The target is a DUF1876 domain-containing protein from Actinomycetes.

Target sequence: MHQDKDWQLTVHISEQDRYTEAEAKLSTPNGTLTGRGVARRNPRDADVPSIGDELAVSRALSELSHGLLDAAAREISQIEHRKVRLTH

Starting minibinder: SDDFDLDFDFDEDIEKLSDSEVKEAMKKAQRIAESLGVKITVSLMTRAALKVVIAIVKYLKAKKENS

Here is the predicted structure of the unmutated complex.
């Protein structure tokens, strides 16, 4: 059976010269969806790298979540078209 | 009629949750996903990760209803 059984959400962070990149991966039996985010480091706050990491991660996850919400909205739209035919 | 927290506003209301409320919402969303046949494993408990998990639940519910 190829049902959706295990979905895993992970985040990978890569710190570059002056910015942080984050990639959020949603691994499913049918494939992988991703979201990417970037955050620049503030030169005056060079000793606080976790702020850039958190912002990059948040942006990556937000992109992924918006893609999933768009997919859900398309499914809901298809249901609504079918319900209009069937409710009355 | 969706009776679980689908009316939960995403960007605005999730940002206002406390850390403990995020953990509670995450556990609830994961349990709903399991009732739909999907075990969701997450590596972190942030507001942004919660948004992803809730979006997954909404997608799974819509998919099952449409099939």
């Amino acid at each position: 059976m190829h049902q959706d059984k295990d979905w895993q959400l992970t985040v990978h962070i890569s710190e570059q010269d002056r910015y942080t990149e984050a990639e959020a991966k949603l691994s499913t039996p049918n494939g992988t969806l991703t979201g990417r985010g970037v955050a620049r480091r503030n030169p005056r706050d060079a000793d606080v790298p976790s702020i850039g990491d958190e912002l990059a991660v948040s942006r990556a996850l937000s992109e992924l979540s918006h893609g999933l919400l768009d997919a859900a909205a398309r499914e809901i739209s298809q249901i609504e078209h079918r319900k209009v035919r069937l409710t009355h | 009629s969706d009776d679980f927290d689908l009316d939960f506003d995403f960007d605005e209301d999730i940002e206002k949750l406390s850390d403990s409320e995020v953990k509670e919402a995450m556990k609830k969303a994961q349990r709903i996903a399991e009732s739909l046949g999907v075990k969701i494993t997450v590596s972190l408990m942030t507001r942004a990760a919660l948004k992803v998990v809730i979006a997954i639940v909404k997608y799974l519910k819509a998919k099952k209803e449409n099939s």

Every structure here, and every rise or fall in binding, is a computed prediction that no measurement has confirmed.

The first variant makes the edits F10K and T46N in the starting design, our initial reference. The binder's Phe10 rests against target Leu69, and its Thr46 grazes target Leu61. With these edits, the modelled complex seems more loosely bound. Lys10 finds no steady partner, while Asn46 only brushes target Val57 and Leu61. A charged lysine is probably a poor substitute for an aromatic ring beside leucine, though either edit could be responsible.

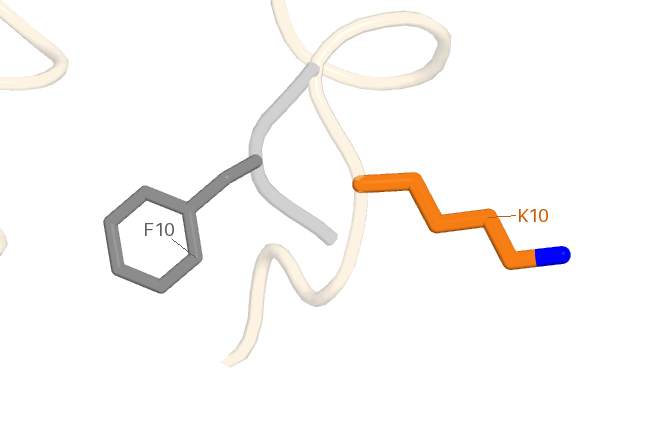
F10K with the old binder laid onto the new pose, the old side chain gray and the new one orange; target residues would be blue, but none is close enough to draw. Dashes in these pictures mark polar contacts in a single prediction; the text follows the consensus of the predictions, so the two can differ.

Next come V42T and L44A, in the loop after the binder's strand, where Val42 leans on target Leu9 and Leu44 on target Val11. With both installed, the binder is predicted to be far inferior. It has no reliable docked position. One edit adds a hydroxyl and the other shortens a side chain, so together they may strip too much hydrophobic cover from the target's strand.

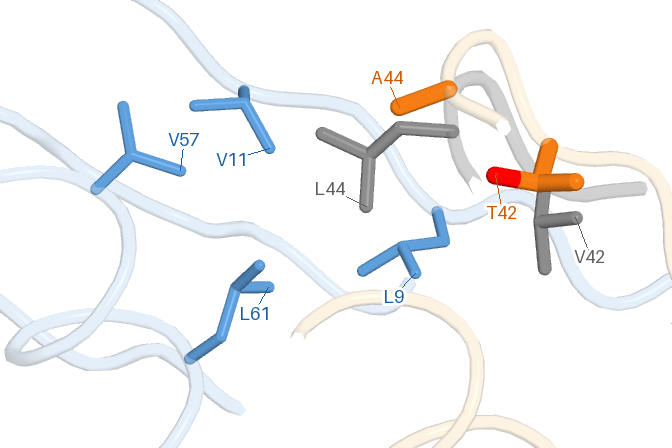
L44A and V42T beside target Leu9, Val11, Val57 and Leu61.

L44I revisits the loop residue touching target Val11, alongside A55L in the binder's third helix, where Ala55 meets target Ser65, Leu68 and Leu69. This form is predicted to grip the target more tightly, and it becomes the reference. Ile44 reaches target Val57 as well as Val11, and neighboring Ser43 gains a hydrogen bond to the Val11 backbone. Leu55 keeps alanine's partners, although binder Phe10 loses target Leu69. Isoleucine's branching may seat the loop better, but the edits are not tested separately.

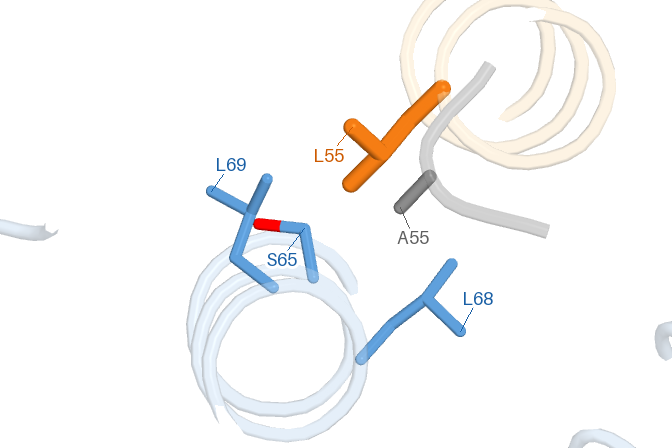
A55L beside target Ser65, Leu68 and Leu69.

V38S and V42F replace the binder valines that lie against target Trp7 and Leu9, respectively. With them, the computed complex seems much more loosely bound. No trustworthy arrangement emerges. Serine offers little nonpolar surface to tryptophan, and phenylalanine may be too bulky where valine fits.

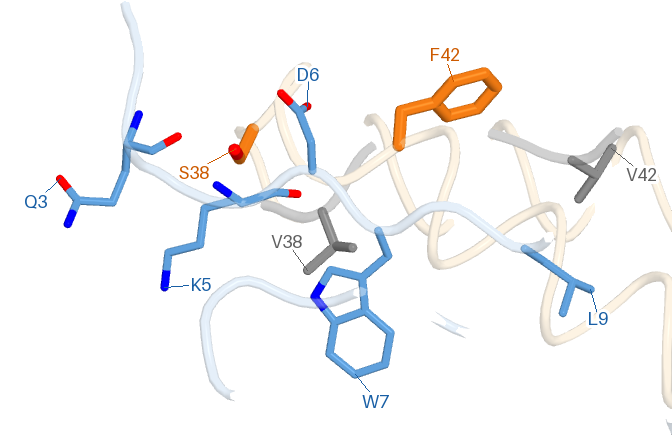
V38S and V42F laid onto the earlier pose, near target Lys5, Trp7 and Leu9.

The next variant pairs S43P with I44L. Binder Ser43 hydrogen-bonds to the backbone of target Leu9 and Val11 and touches Thr10, while binder Ile44 contacts target Val11 and Val57. With these installed, the binder is expected to be much poorer. Its placement is uncertain. Proline lacks both a backbone NH and serine's hydroxyl, and leucine changes the shape next door, but neither can be singled out.

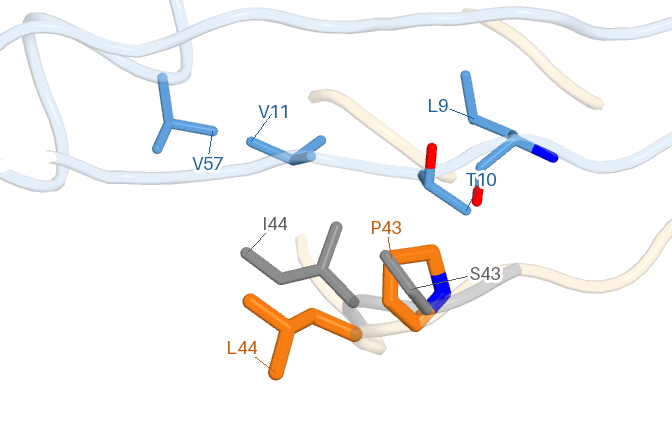
I44L and S43P laid onto the earlier pose, near target Leu9, Thr10, Val11 and Val57.

K39E alters the binder's strand, where Lys39 makes backbone hydrogen bonds with target Lys5 and Trp7. It comes with E65T, at a binder glutamate that now only skims target Arg82. This form is predicted to hold the target far less tightly. The model cannot settle on a pose. Glutamate could make the same backbone bonds, so the contacts don't explain the loss, though its charge might sit badly near target Asp6.

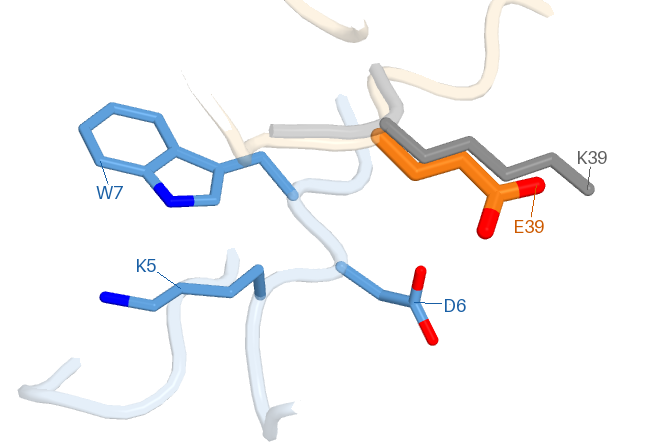
K39E laid onto the earlier pose, beside target Lys5, Asp6 and Trp7.

L55A restores the binder's original alanine against target Ser65, Leu68 and Leu69, and E65A trims the glutamate near target Arg82. With this pair, the modelled complex seems more tightly bound, giving a new reference that still carries Ile44. Ala55 keeps the same partners, and Ala65 lightly touches target Ile79. Binder Phe10 regains target Leu69, Val52 regains target Leu64, and Ser43 trades its bond to target Val11 for another to Leu9. The small residue at 55 may let the helices nestle together, although E65A could also contribute.

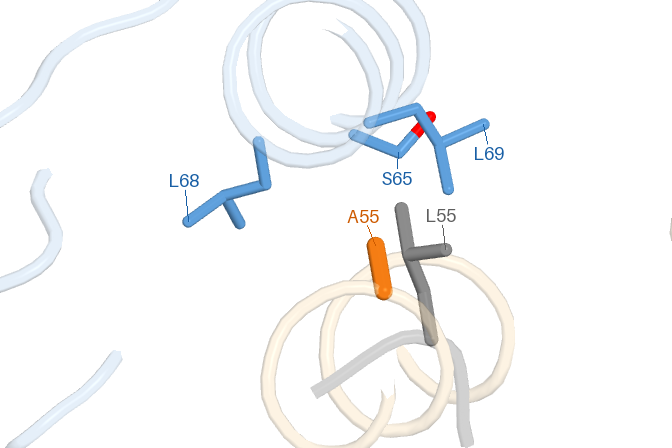
L55A beside target Ser65, Leu68 and Leu69.

I44L is now combined with M45N. In this reference, binder Ile44 just brushes target Val11, Val57 and Leu61, and Met45 has no lasting target contact. With both edits installed, the binder is predicted to be greatly inferior. No dependable complex forms in the model. Since so little direct contact is at stake, a change in loop shape is a plausible cause.

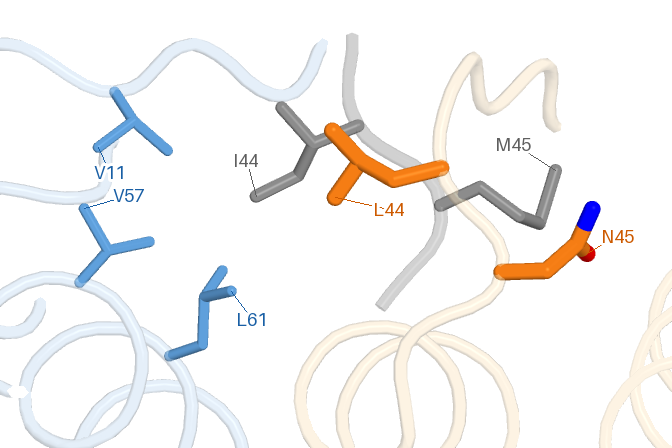
I44L and M45N near target Val11, Val57 and Leu61.

Another variant joins I44L, at that same light contact, to I32T in the binder's second helix, where Ile32 has no steady target partner. This form's computed grip is much weaker. Neither new residue holds onto the target, and binder Thr41, Val42 and Ser43 all lose interactions with target Leu9. A new hydrogen bond from binder Asp11 to target His66 does not appear to compensate. The end of the binder's strand seems to peel away, though the polar Thr32 might also unsettle the fold.

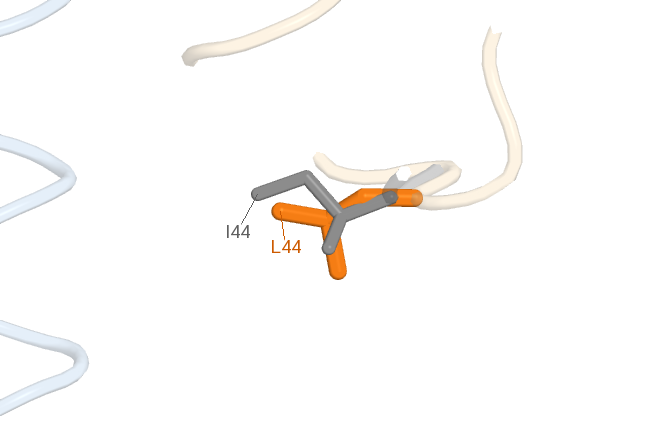
I44L with the old binder laid onto the new pose, where no target residue is near enough to draw.

D19E lengthens a second-helix aspartate with no regular target contact, and I44L again replaces the binder isoleucine near target Val11. With these edits, the predicted complex seems far looser. Its geometry is unresolved. Every variant returning to Leu44 has now fared badly, which suggests that isoleucine, branched close to the backbone, suits this loop better. Leucine is not impossible here, since the starting design docks with it.

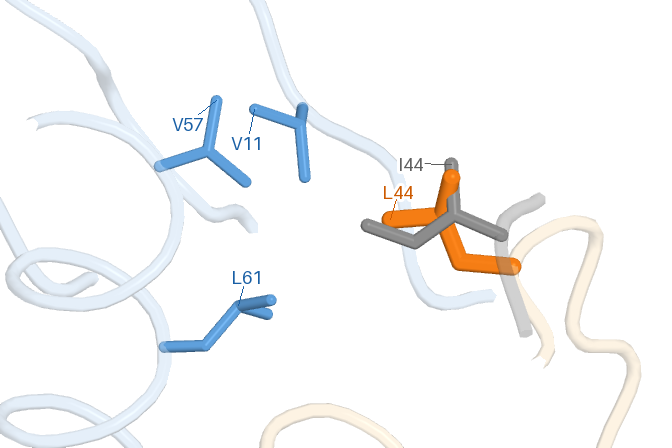
I44L beside target Val11, Val57 and Leu61.

M26F and S43P follow. Binder Met26, in the second helix, makes no consistent target contact, while Ser43 hydrogen-bonds to the backbone of target Leu9. With the two installed, the binder is expected to be far inferior. It cannot be placed with confidence. The phenyl ring might disturb the binder's own packing, or proline might disturb the loop.

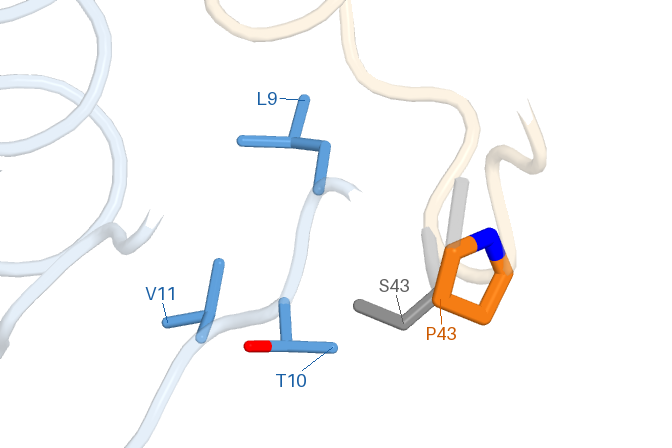
S43P laid onto the earlier pose, near target Leu9, Thr10 and Val11.

The next variant combines D19E, away from the interface, with S43P, at the binder serine bonded to target Leu9. This form is predicted to grip the target more tightly, and both edits pass into the reference. Pro43 lies against Leu9 in place of serine's hydrogen bonds, and Glu19 still has no target partner. Binder Asp11 gains a hydrogen bond to target His66 and Thr41 touches target Gln8, while Lys63 loses contact with target Glu75. Proline may stiffen the loop in a useful shape. It is evidently tolerated, so its earlier losses probably depend on the accompanying edits or background.

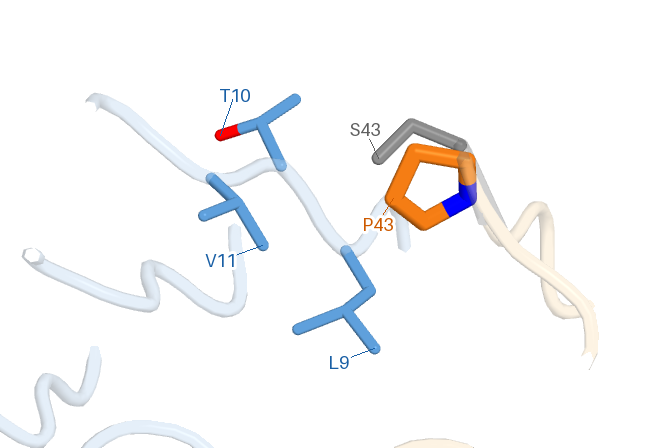
S43P beside target Leu9, Thr10 and Val11.

F10M replaces the binder's ring against target Ser65 and Leu69, and A65V enlarges the alanine grazing target Ile79. With these edits, the modelled complex seems much more loosely bound. Val65 makes fuller contact with Ile79, but Met10 has no stable hold on the target. As lysine also loses this contact, a rigid ring may serve position 10 better than a flexible chain, even a nonpolar one.

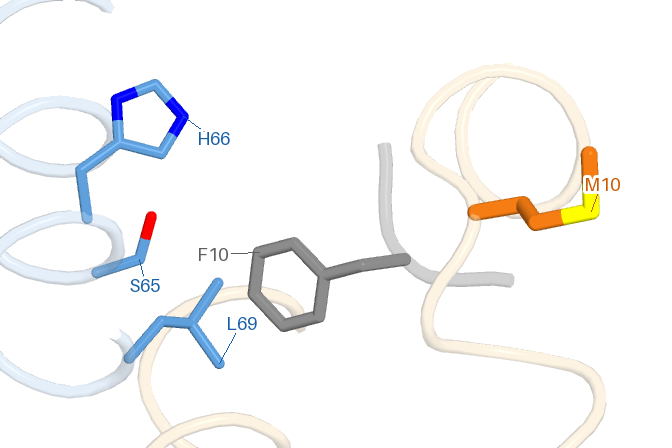
F10M near target Ser65, His66 and Leu69.

I40L and K51H change two marginal contacts: binder Ile40 skims target Trp7 from the strand, and Lys51 skims target Ser62 and Ser65 from the third helix. With both installed, the binder is predicted to be much worse. Leu40 sits more fully on Trp7, and His51 brushes only Ser65. However, binder Val42 loses target Leu9, Phe10 loses target Ser65, and Asp11 loses target His66. A local gain may have come at the cost of shifting the wider interface.

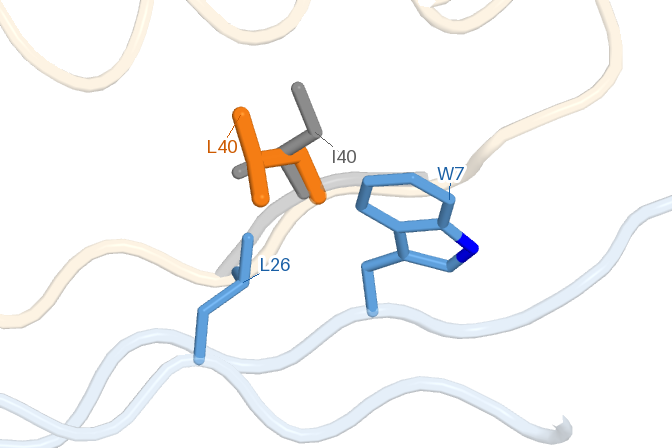
I40L beside target Trp7 and Leu26.

G37D and V38W sit at the entrance to the binder's strand, where Gly37 shares a backbone hydrogen bond with target Lys5 and Val38 touches target Trp7. This form is expected to grip far less tightly. The prediction offers no credible binding mode. Aspartate may resist a turn that glycine makes easily, and tryptophan may crowd the target's own Trp7.

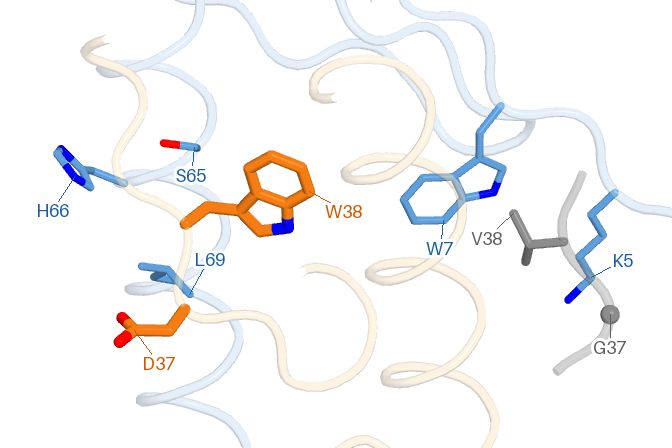
V38W and G37D laid onto the earlier pose, with target Lys5, Trp7, Ser65, His66 and Leu69.

Y59E and A62I both fall in the binder's third helix. Tyr59 spans target Trp7, Ala71, Ala72 and Glu75, while Ala62 fits against target Ala72, Glu75 and Ile76. With these edits, the computed complex seems far more loosely bound. Where the binder would sit is unclear. Glutamate removes an aromatic bridge and could repel Glu75, and isoleucine may overfill the space alanine occupies.

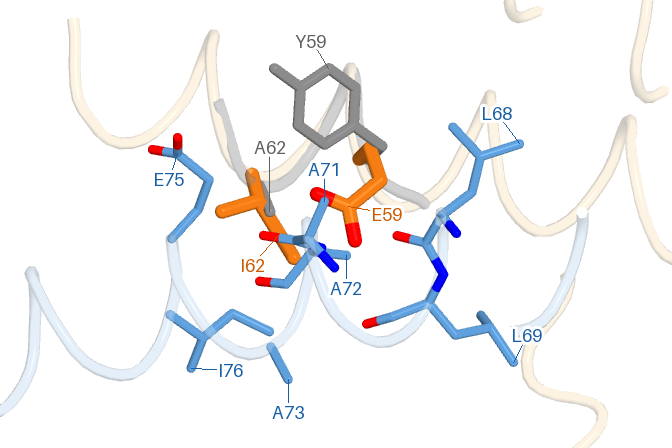
Y59E and A62I laid onto the earlier pose, near target Ala71, Ala72, Glu75 and Ile76.

The best design overall carries D19E, S43P, L44I and E65A. It has a confidently modelled interface and is predicted to bind far better than the start.

Final sequence: SDDFDLDFDFDEDIEKLSESEVKEAMKKAQRIAESLGVKITVPIMTRAALKVVIAIVKYLKAKKANS

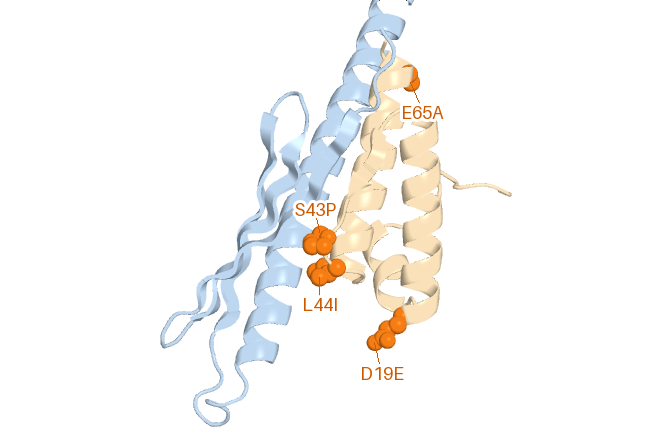
The final complex, with the target pale blue, the binder pale orange and side chains that differ from the start as orange spheres.

For this target, the predictions favor a binder that pairs with its strand while covering the adjacent helix. Binder Gly37, Lys39 and Thr41 supply backbone hydrogen bonds along target Lys5, Trp7 and Leu9. Compact nonpolar residues accompany them, with Val38 on Trp7 and Val42 and Pro43 on Leu9. Isoleucine is preferred at 44, perhaps more for loop shape than for direct contact.

Along the target's helix, the favored binder has small side chains at Ala48, Ala55 and Ala62, and larger hydrophobic ones at Val52 and Ile56. Binder Ile56, Tyr59 and Leu60 gather around target Trp7, and Phe10 lays a ring on target Leu69. Polar contacts finish the edges, from binder Asp11 to target His66 and from binder Asn66 to target Glu75, Gln78 and Arg82.

The predictions argue against giving up the rings at binder positions 10 and 59, putting very bulky or polar residues at 38 and 42, or returning to leucine at 44. Because all the edits come in pairs, these preferences are inferences, and the mixed fortunes of Pro43 show how much a residue's company can matter.